A nanobody against S-adenosylmethionine decarboxylase proenzyme

The surface this nanobody covers on S-adenosylmethionine decarboxylase proenzyme takes in the edge of a strand, one face of a helix and the end of the chain, with hydrophobic side chains in the middle and charged ones around them. Every structure and every effect on binding described here comes from computation, not experiment.

Target sequence: MQAKIWNHSEWIKETQSKKLRQFFDEVLDKCGFHILDVTEHHFKPQGYTCLYLLSESHFAIHTFPEYGKSYIELSSCNMEYYKRFIELIKDL

Starting nanobody: QLQLVESGGGLVQAGGSLRLSCTASGSGYAMGWFRQGPGKEREFVAVILRIGGRTYYVDSVKGRFTISRDNAKNTLYLQMNSLKSEDTAVYYCAALILGADEEDYWGKGTRVTVSS

Predicted complex (target, then binder):
Amino acid sequence: MQAKIWNHSEWIKETQSKKLRQFFDEVLDKCGFHILDVTEHHFKPQGYTCLYLLSESHFAIHTFPEYGKSYIELSSCNMEYYKRFIELIKDL
Amino acid sequence: QLQLVESGGGLVQAGGSLRLSCTASGSGYAMGWFRQGPGKEREFVAVILRIGGRTYYVDSVKGRFTISRDNAKNTLYLQMNSLKSEDTAVYYCAALILGADEEDYWGKGTRVTVSS
Repeated sequence: MQAKIWNHSEWIKETQSKKLRQFFDEVLDKCGFHILDVTEHHFKPQGYTCLYLLSESHFAIHTFPEYGKSYIELSSCNMEYYKRFIELIKDL
Repeated sequence: QLQLVESGGGLVQAGGSLRLSCTASGSGYAMGWFRQGPGKEREFVAVILRIGGRTYYVDSVKGRFTISRDNAKNTLYLQMNSLKSEDTAVYYCAALILGADEEDYWGKGTRVTVSS
């Protein structure tokens, strides 16, 4: 059996790390992902990276406050949780 | 098409209270209140996240203003207590859209004037 991976990435407007964490912690939980660990780093003079280790998945946030946007990516082996994520955010 | 309609603005004495309302047909990832005072740029006041319901405020209004949402009425509120003259502004309701290439939705604003 080969692992099958679904990938999504997009640019979003929110750049504040606290808002992003609180929003996406809830989004990932609602989709069924289990957050195993989170690694984050604040860059100087600005910028923030957050990596979520999920069961058979990962989610990343990269902020670029100087450009007013952030980049998110989800990589998941769980098609059902992945589809829930896409459906949940597509109308936000 | 998302529509936002504010109400509740007016003239109030310093130390008084007002409640602003915003009727919306949707919410994006967050709904918020922004304000623009005379000769100033529009500034963030408060936001409530659609998922999780967490709220955030600019420091100058913490403890005095409360943002809330009534999902049954599709209405966003801003309760403004202990008003100060520096709170005088046009207050805008906004629906904040997640995608970077999409524009946020804004109401036309409601004027709040705080007299001393």

Numbering runs sequentially along each chain, without an antibody scheme. Each variant is built on the working design, meaning the best so far, and compared with it.

We begin with p.Arg50Thr + p.Ile97Gly. The binder's Arg50 rests on target Leu92, and its Ile97 makes a backbone hydrogen bond to target Lys13. In the prediction, the pair hurts binding badly. No reliable pose emerges, so there are no new contacts to read. Glycine may loosen the loop, but either swap could be responsible.

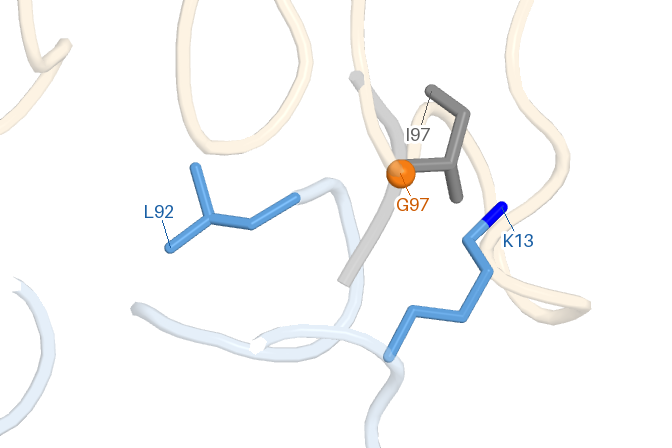
The p.Ile97Gly swap is overlaid on the earlier pose, with the old residue gray, the new one orange and target Lys13 and Leu92 blue. The close-ups each come from a single predicted structure, whose polar contacts are dashed; the description keeps to bonds found in a majority of the models.

In p.Ile51Val + p.Tyr56Met, the outgoing isoleucine sits among target Phe23, Glu26, Val27, Lys30 and Leu88, while the tyrosine lies along Lys18, Lys19 and Gln22, hydrogen bonding to the last. Here predicted binding gets much worse, and the binder cannot be placed with confidence. A shorter side chain and a lost hydroxyl could both weaken its hold on the helix.

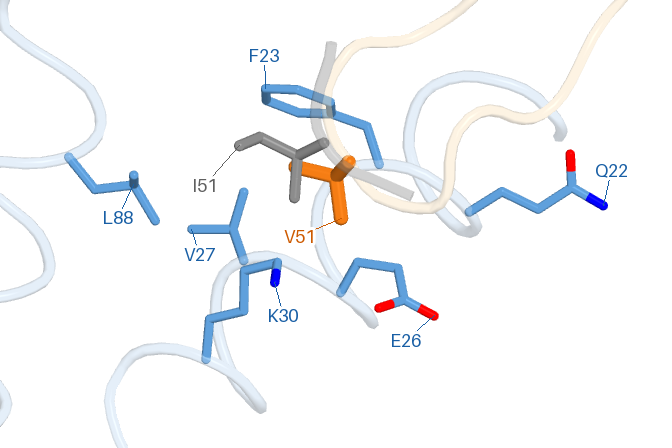
The p.Ile51Val swap is laid onto the earlier pose among target Gln22, Phe23, Glu26, Val27, Lys30 and Leu88.

Next, p.Tyr56His + p.Leu98Pro changes that same tyrosine and a leucine that contacts target Ile12 and Leu92 and pairs its backbone with those of Lys13 and Leu92. The combination is computed to be strongly unfavorable, with no dependable pose. Proline lacks an amide hydrogen and may disrupt the backbone pairing.

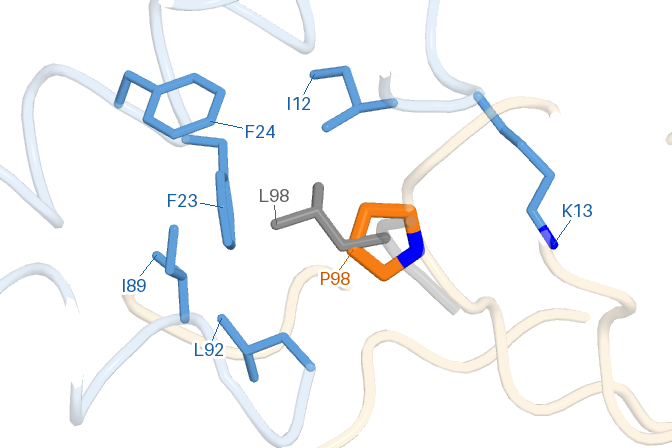
The p.Leu98Pro swap is overlaid on the earlier pose with target Ile12, Lys13, Phe23, Phe24, Ile89 and Leu92.

With p.Arg54Ile + p.Tyr56Lys, we replace two residues that lean on target Gln22. According to the prediction, this variant binds far worse than the working design. Its placement is uncertain, though a lysine beside target Lys18 and Lys19 would plausibly be repelled.

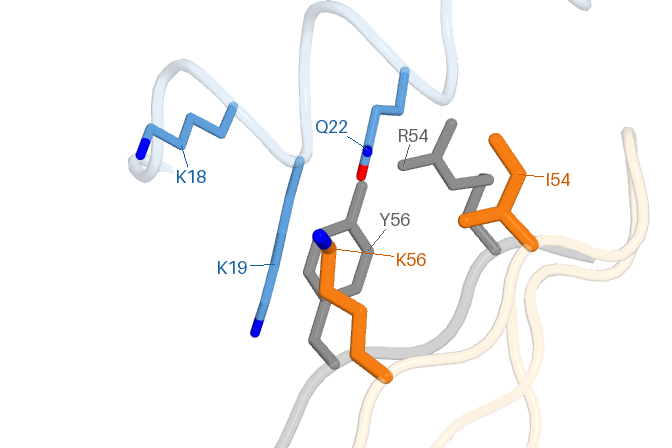
The p.Arg54Ile + p.Tyr56Lys swaps appear with target Lys18, Lys19 and Gln22.

Both positions in p.Ile97Asp + p.Glu103Tyr lie by target Lys13, which the isoleucine engages through a backbone hydrogen bond and the glutamate only grazes. When modelled, the pair hurts binding severely and gives no trustworthy pose. An aspartate may sit poorly near target Asp91, but the contacts cannot settle that.

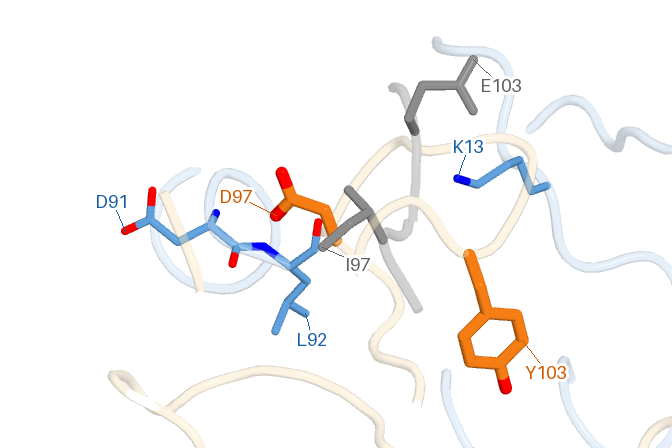
The p.Ile97Asp + p.Glu103Tyr swaps are laid onto the earlier pose beside target Lys13, Asp91 and Leu92.

The variant p.Tyr29Thr + p.Arg54Asn alters the arginine on target Gln22 and a tyrosine that lies against Glu14, Phe23 and Leu92, hydrogen bonding to Glu14. Expected binding falls sharply, and the pose is unresolved. Threonine is probably too short to span what the ring covers, although the second swap may contribute.

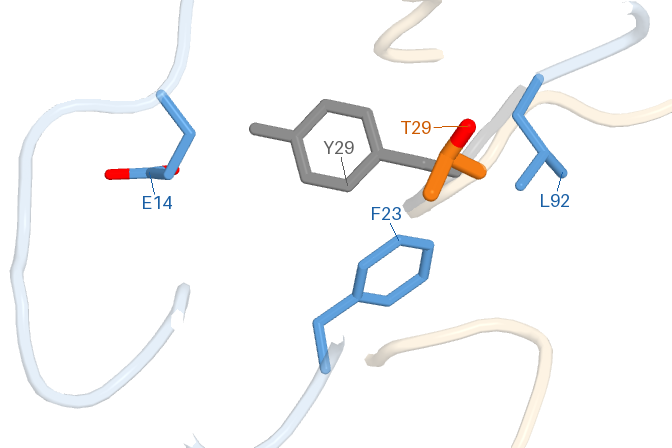
The p.Tyr29Thr swap is overlaid on the earlier pose with target Glu14, Phe23 and Leu92.

In p.Val47Tyr + p.Leu98Tyr, the valine just brushes target Lys19, and the leucine sits between Ile12 and Leu92. This pair is predicted to be highly unfavorable. No convincing complex forms; either tyrosine might crowd its surroundings, or the one at 98 might bury an unpartnered hydroxyl.

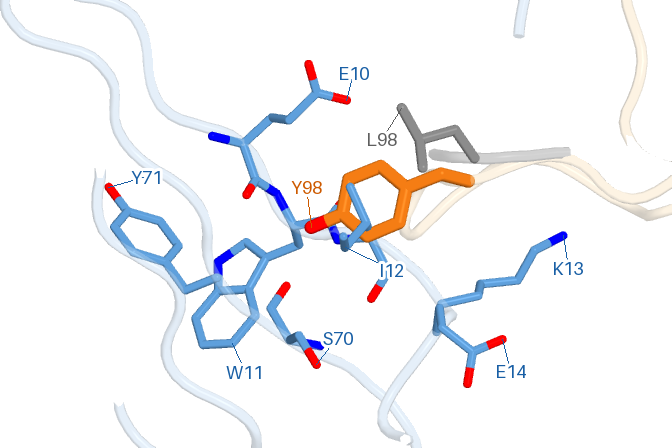
The p.Leu98Tyr swap is laid onto the earlier pose with target Glu10, Trp11, Ile12, Lys13, Glu14, Ser70 and Tyr71.

Then p.Gly28Met + p.Gly52Asn adds side chains where the binder skims the target, at Asp91 and Leu92 for the first glycine and Glu26 for the second. The prediction has it binding much worse than the working design, with no settled pose. These loops may need glycine's small size or backbone freedom.

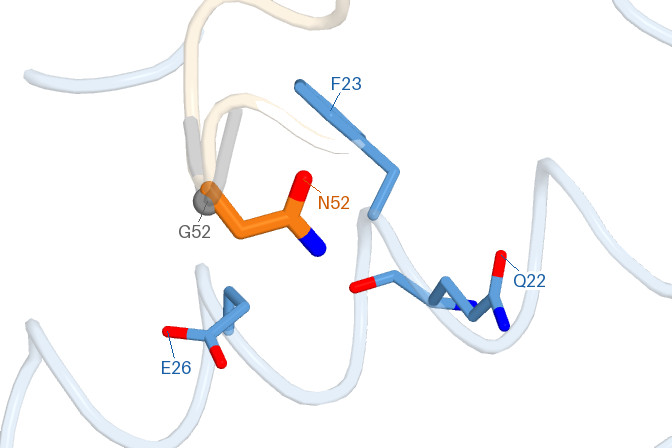
The p.Gly52Asn swap is overlaid on the earlier pose near target Gln22, Phe23 and Glu26.

In p.Ile97Ala + p.Gly99Arg, the isoleucine has its backbone bond to target Lys13, and the glycine passes lightly over Glu10, Trp11, Ile12, Lys13 and Leu92. In the calculation the pair helps binding greatly, and it becomes the working design. Arg99 lies against target Glu10 and Lys90, forms a salt bridge with Glu10, and hydrogen bonds to the backbones of Ile89, Lys90 and Leu92. Ala97 hardly reaches Lys13, and the binder's Tyr29 and Tyr56 lose their packing on Leu92 and Gln22, respectively. The arginine's length and charge plausibly let it tie the target's strand to its chain end, though its effect is not separated from the alanine's.

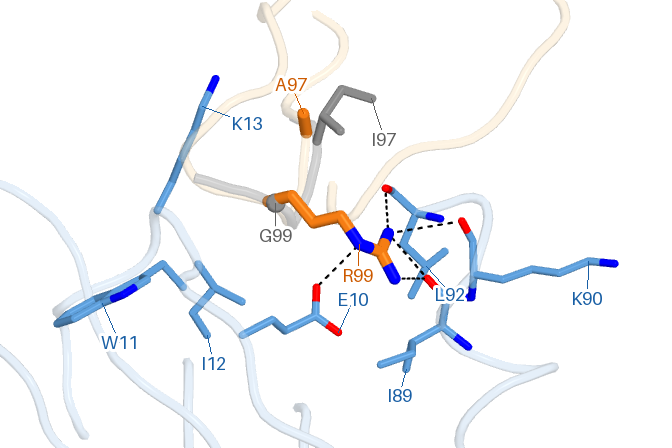
The p.Ile97Ala + p.Gly99Arg swaps appear with target Glu10, Trp11, Ile12, Lys13, Ile89, Lys90 and Leu92.

On that background, p.Gly52Asn + p.Asp104Ala changes the glycine near target Glu26 and an aspartate that forms a salt bridge with Lys13. Predicted binding gets far worse. Asn52 now rests on Glu26, but the salt bridge is gone. The binder's Tyr29 leaves Glu14 for Leu92, and its Leu98 picks up Phe23 as Leu49 lets go. The lost charge pair is a likely cost, yet both variants carrying Asn52 fare badly, so it may share the blame.

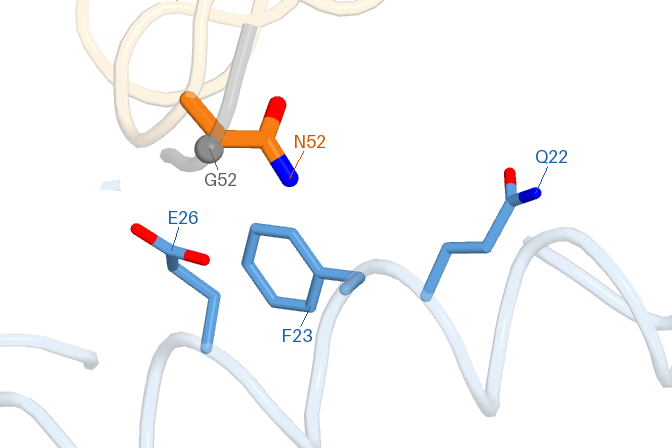
The p.Gly52Asn swap is shown with target Gln22, Phe23 and Glu26.

In p.Ser27Ile + p.Leu98Phe, the serine hydrogen bonds to the backbone of target Asp91, and the leucine contacts Ile12 and Leu92 while pairing with the Lys13 backbone. The combination is roughly neutral for predicted binding and is not kept. Phe98 retains those contacts and adds target Phe23 and Phe24, whereas Ile27 only grazes Asp91. Elsewhere in the binder, Tyr29 trades Glu14 for Leu92, Ile51 gains Leu92 as Arg50 loses it, and Tyr56 settles back on Gln22. Extra packing may offset the lost hydrogen bonds.

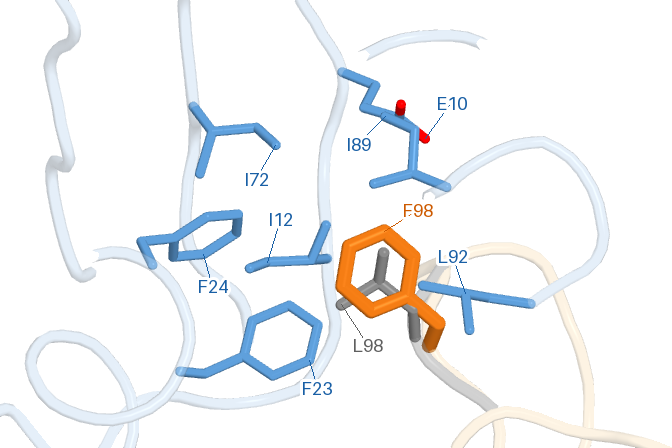
The p.Leu98Phe swap appears among target Glu10, Ile12, Phe23, Phe24, Ile72, Ile89 and Leu92.

With p.Arg54Ser + p.Glu102Gln, we change the arginine on target Gln22 and a glutamate with a backbone hydrogen bond to Lys13. The variant is predicted to bind about as well as the working design, which stays. Ser54 hydrogen bonds to Gln22, and Gln102 keeps the backbone bond. The binder's Leu98 gains Phe23, while Arg99 loses its bonds to Ile89 and Leu92. Neither replaced charge seems essential, perhaps because each position keeps its partner.

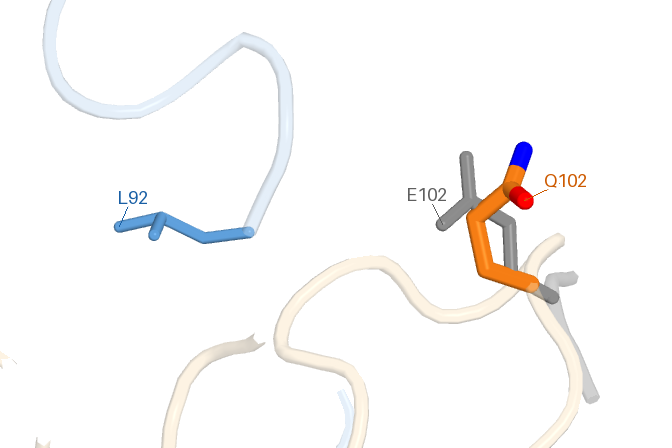
The p.Glu102Gln swap is shown with target Leu92.

The pair p.Gly28Asp + p.Arg99Ser replaces the glycine skimming target Asp91 and Leu92 and the arginine linking Glu10 to the chain end. As modelled, it hurts binding heavily and leaves no reliable pose. Serine has neither arginine's reach nor its charge, and the new aspartate may be repelled by target Asp91.

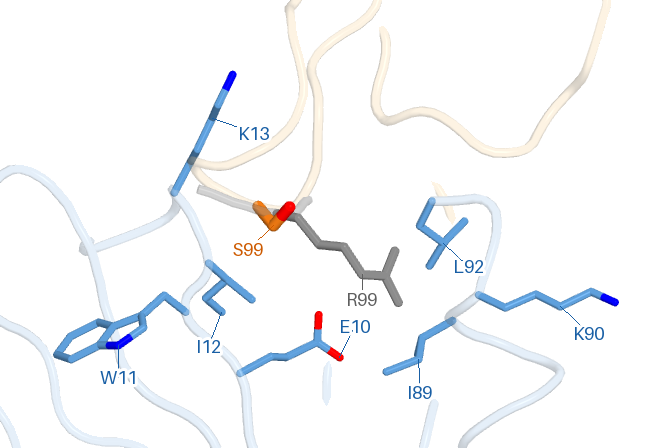
The p.Arg99Ser swap is laid onto the earlier pose with target Glu10, Trp11, Ile12, Lys13, Ile89, Lys90 and Leu92.

In p.Ile51Met + p.Asp104Glu, the isoleucine nestled against the target's helices and the aspartate paired with target Lys13 both give way to longer relatives. Computed binding drops steeply, and the placement is uncertain. Since hydrophobicity and charge are preserved, shape or length probably matters at one or both sites.

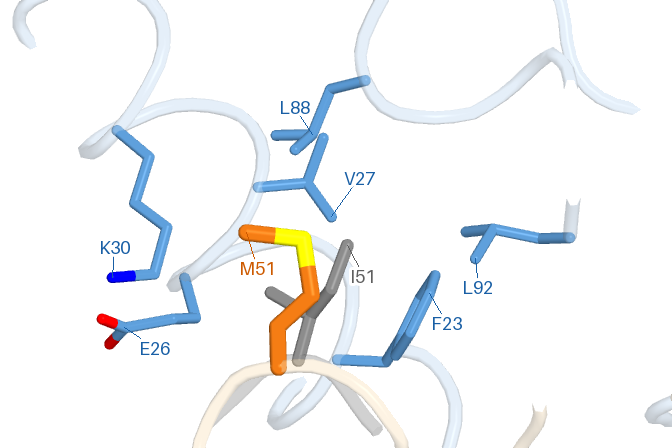
The p.Ile51Met swap is overlaid on the earlier pose among target Phe23, Glu26, Val27, Lys30, Leu88 and Leu92.

For p.Ala97Val + p.Leu98Gly, the alanine scarcely meets target Lys13, while the leucine pairs with that residue's backbone and covers Ile12 and Leu92. The change is predicted to be very unfavorable, without a dependable pose. Glycine would likely leave a hydrophobic gap and slacken the loop, though valine's part is unknown.

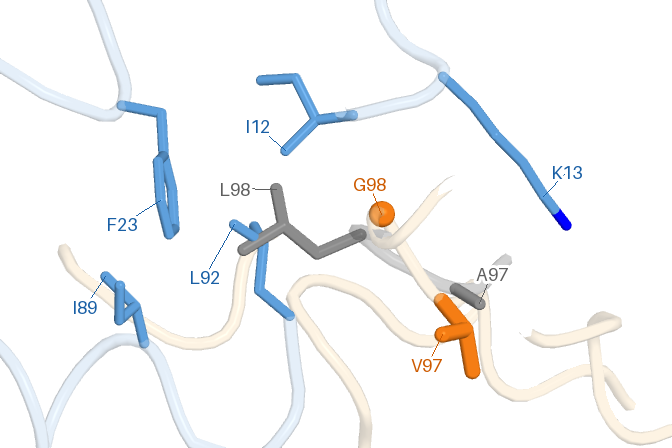
The p.Ala97Val + p.Leu98Gly swaps are laid onto the earlier pose with target Ile12, Lys13, Phe23, Ile89 and Leu92.

In p.Arg50Val + p.Ala97Arg, the outgoing arginine rests on target Leu92 and the alanine brushes Lys13. According to the prediction, this variant binds better than the working design, and it is carried forward. Val50 hardly reaches Leu92, but Arg97 now lies against it and hydrogen bonds to the backbone of target Asp91. The binder's Ile51 gains Leu92 and its Leu98 gains Ile89, while Arg99 loses its packing on Glu10 and its bonds to Ile89 and Lys90. An arginine may engage the chain end better from 97 than from 50, although neither swap is tested alone.

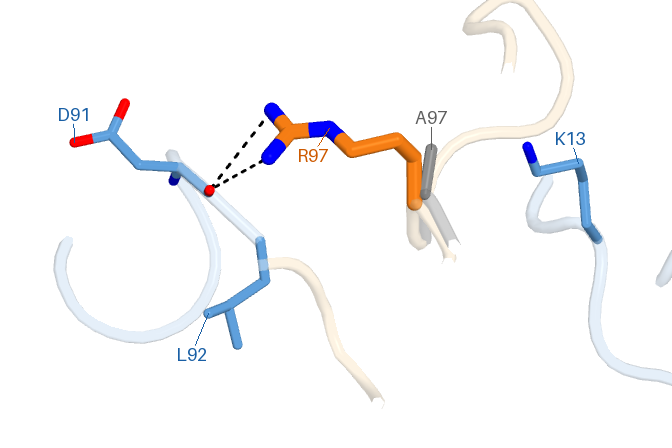
The p.Ala97Arg swap appears with target Lys13, Asp91 and Leu92.

The best design overall is therefore p.Arg50Val + p.Ile97Arg + p.Gly99Arg relative to the start. Its interface is modelled with confidence, and its predicted binding is far better than the starting nanobody's.

Final sequence: QLQLVESGGGLVQAGGSLRLSCTASGSGYAMGWFRQGPGKEREFVAVILVIGGRTYYVDSVKGRFTISRDNAKNTLYLQMNSLKSEDTAVYYCAALRLRADEEDYWGKGTRVTVSS

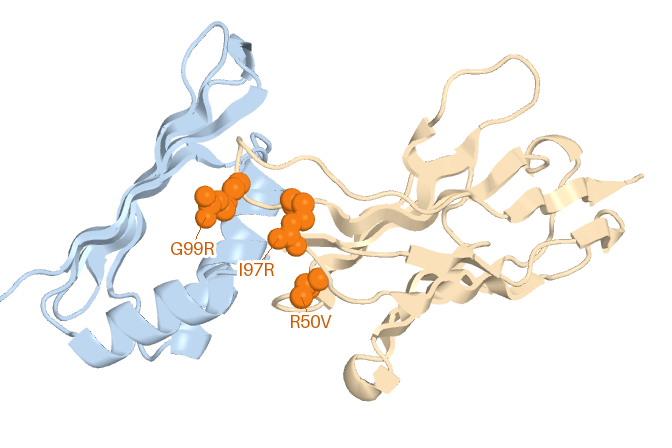
The whole final complex shows the target in pale blue and the binder in pale orange, with side chains that differ from the start as orange spheres.

Because the swaps all come in pairs, preferences at single positions remain inferences. On the helical side, the predictions favor a binder with branched, hydrophobic Ile51 against target Phe23, Val27 and Leu88, supported by Leu49, and with tyrosines at 29 and 56 that combine packing with hydrogen bonds to Glu14 and Gln22. Along the strand, they favor backbone pairing from the binder's Leu98 and Ala100 to target Lys13 and Trp11, a substantial nonpolar side chain at 98, where phenylalanine is tolerated, and a short acid at 104 for Lys13. Toward the chain end they favor arginines at 97 and 99, though Arg99 is not among the final model's main contacts.

Binder positions 50, 54 and 102 appear to allow some latitude. The predictions argue against shortening or lengthening Ile51, replacing either tyrosine or Asp104, putting proline, glycine or tyrosine at 98, adding side chains at Gly28 or Gly52, and bringing an acid close to target Asp91.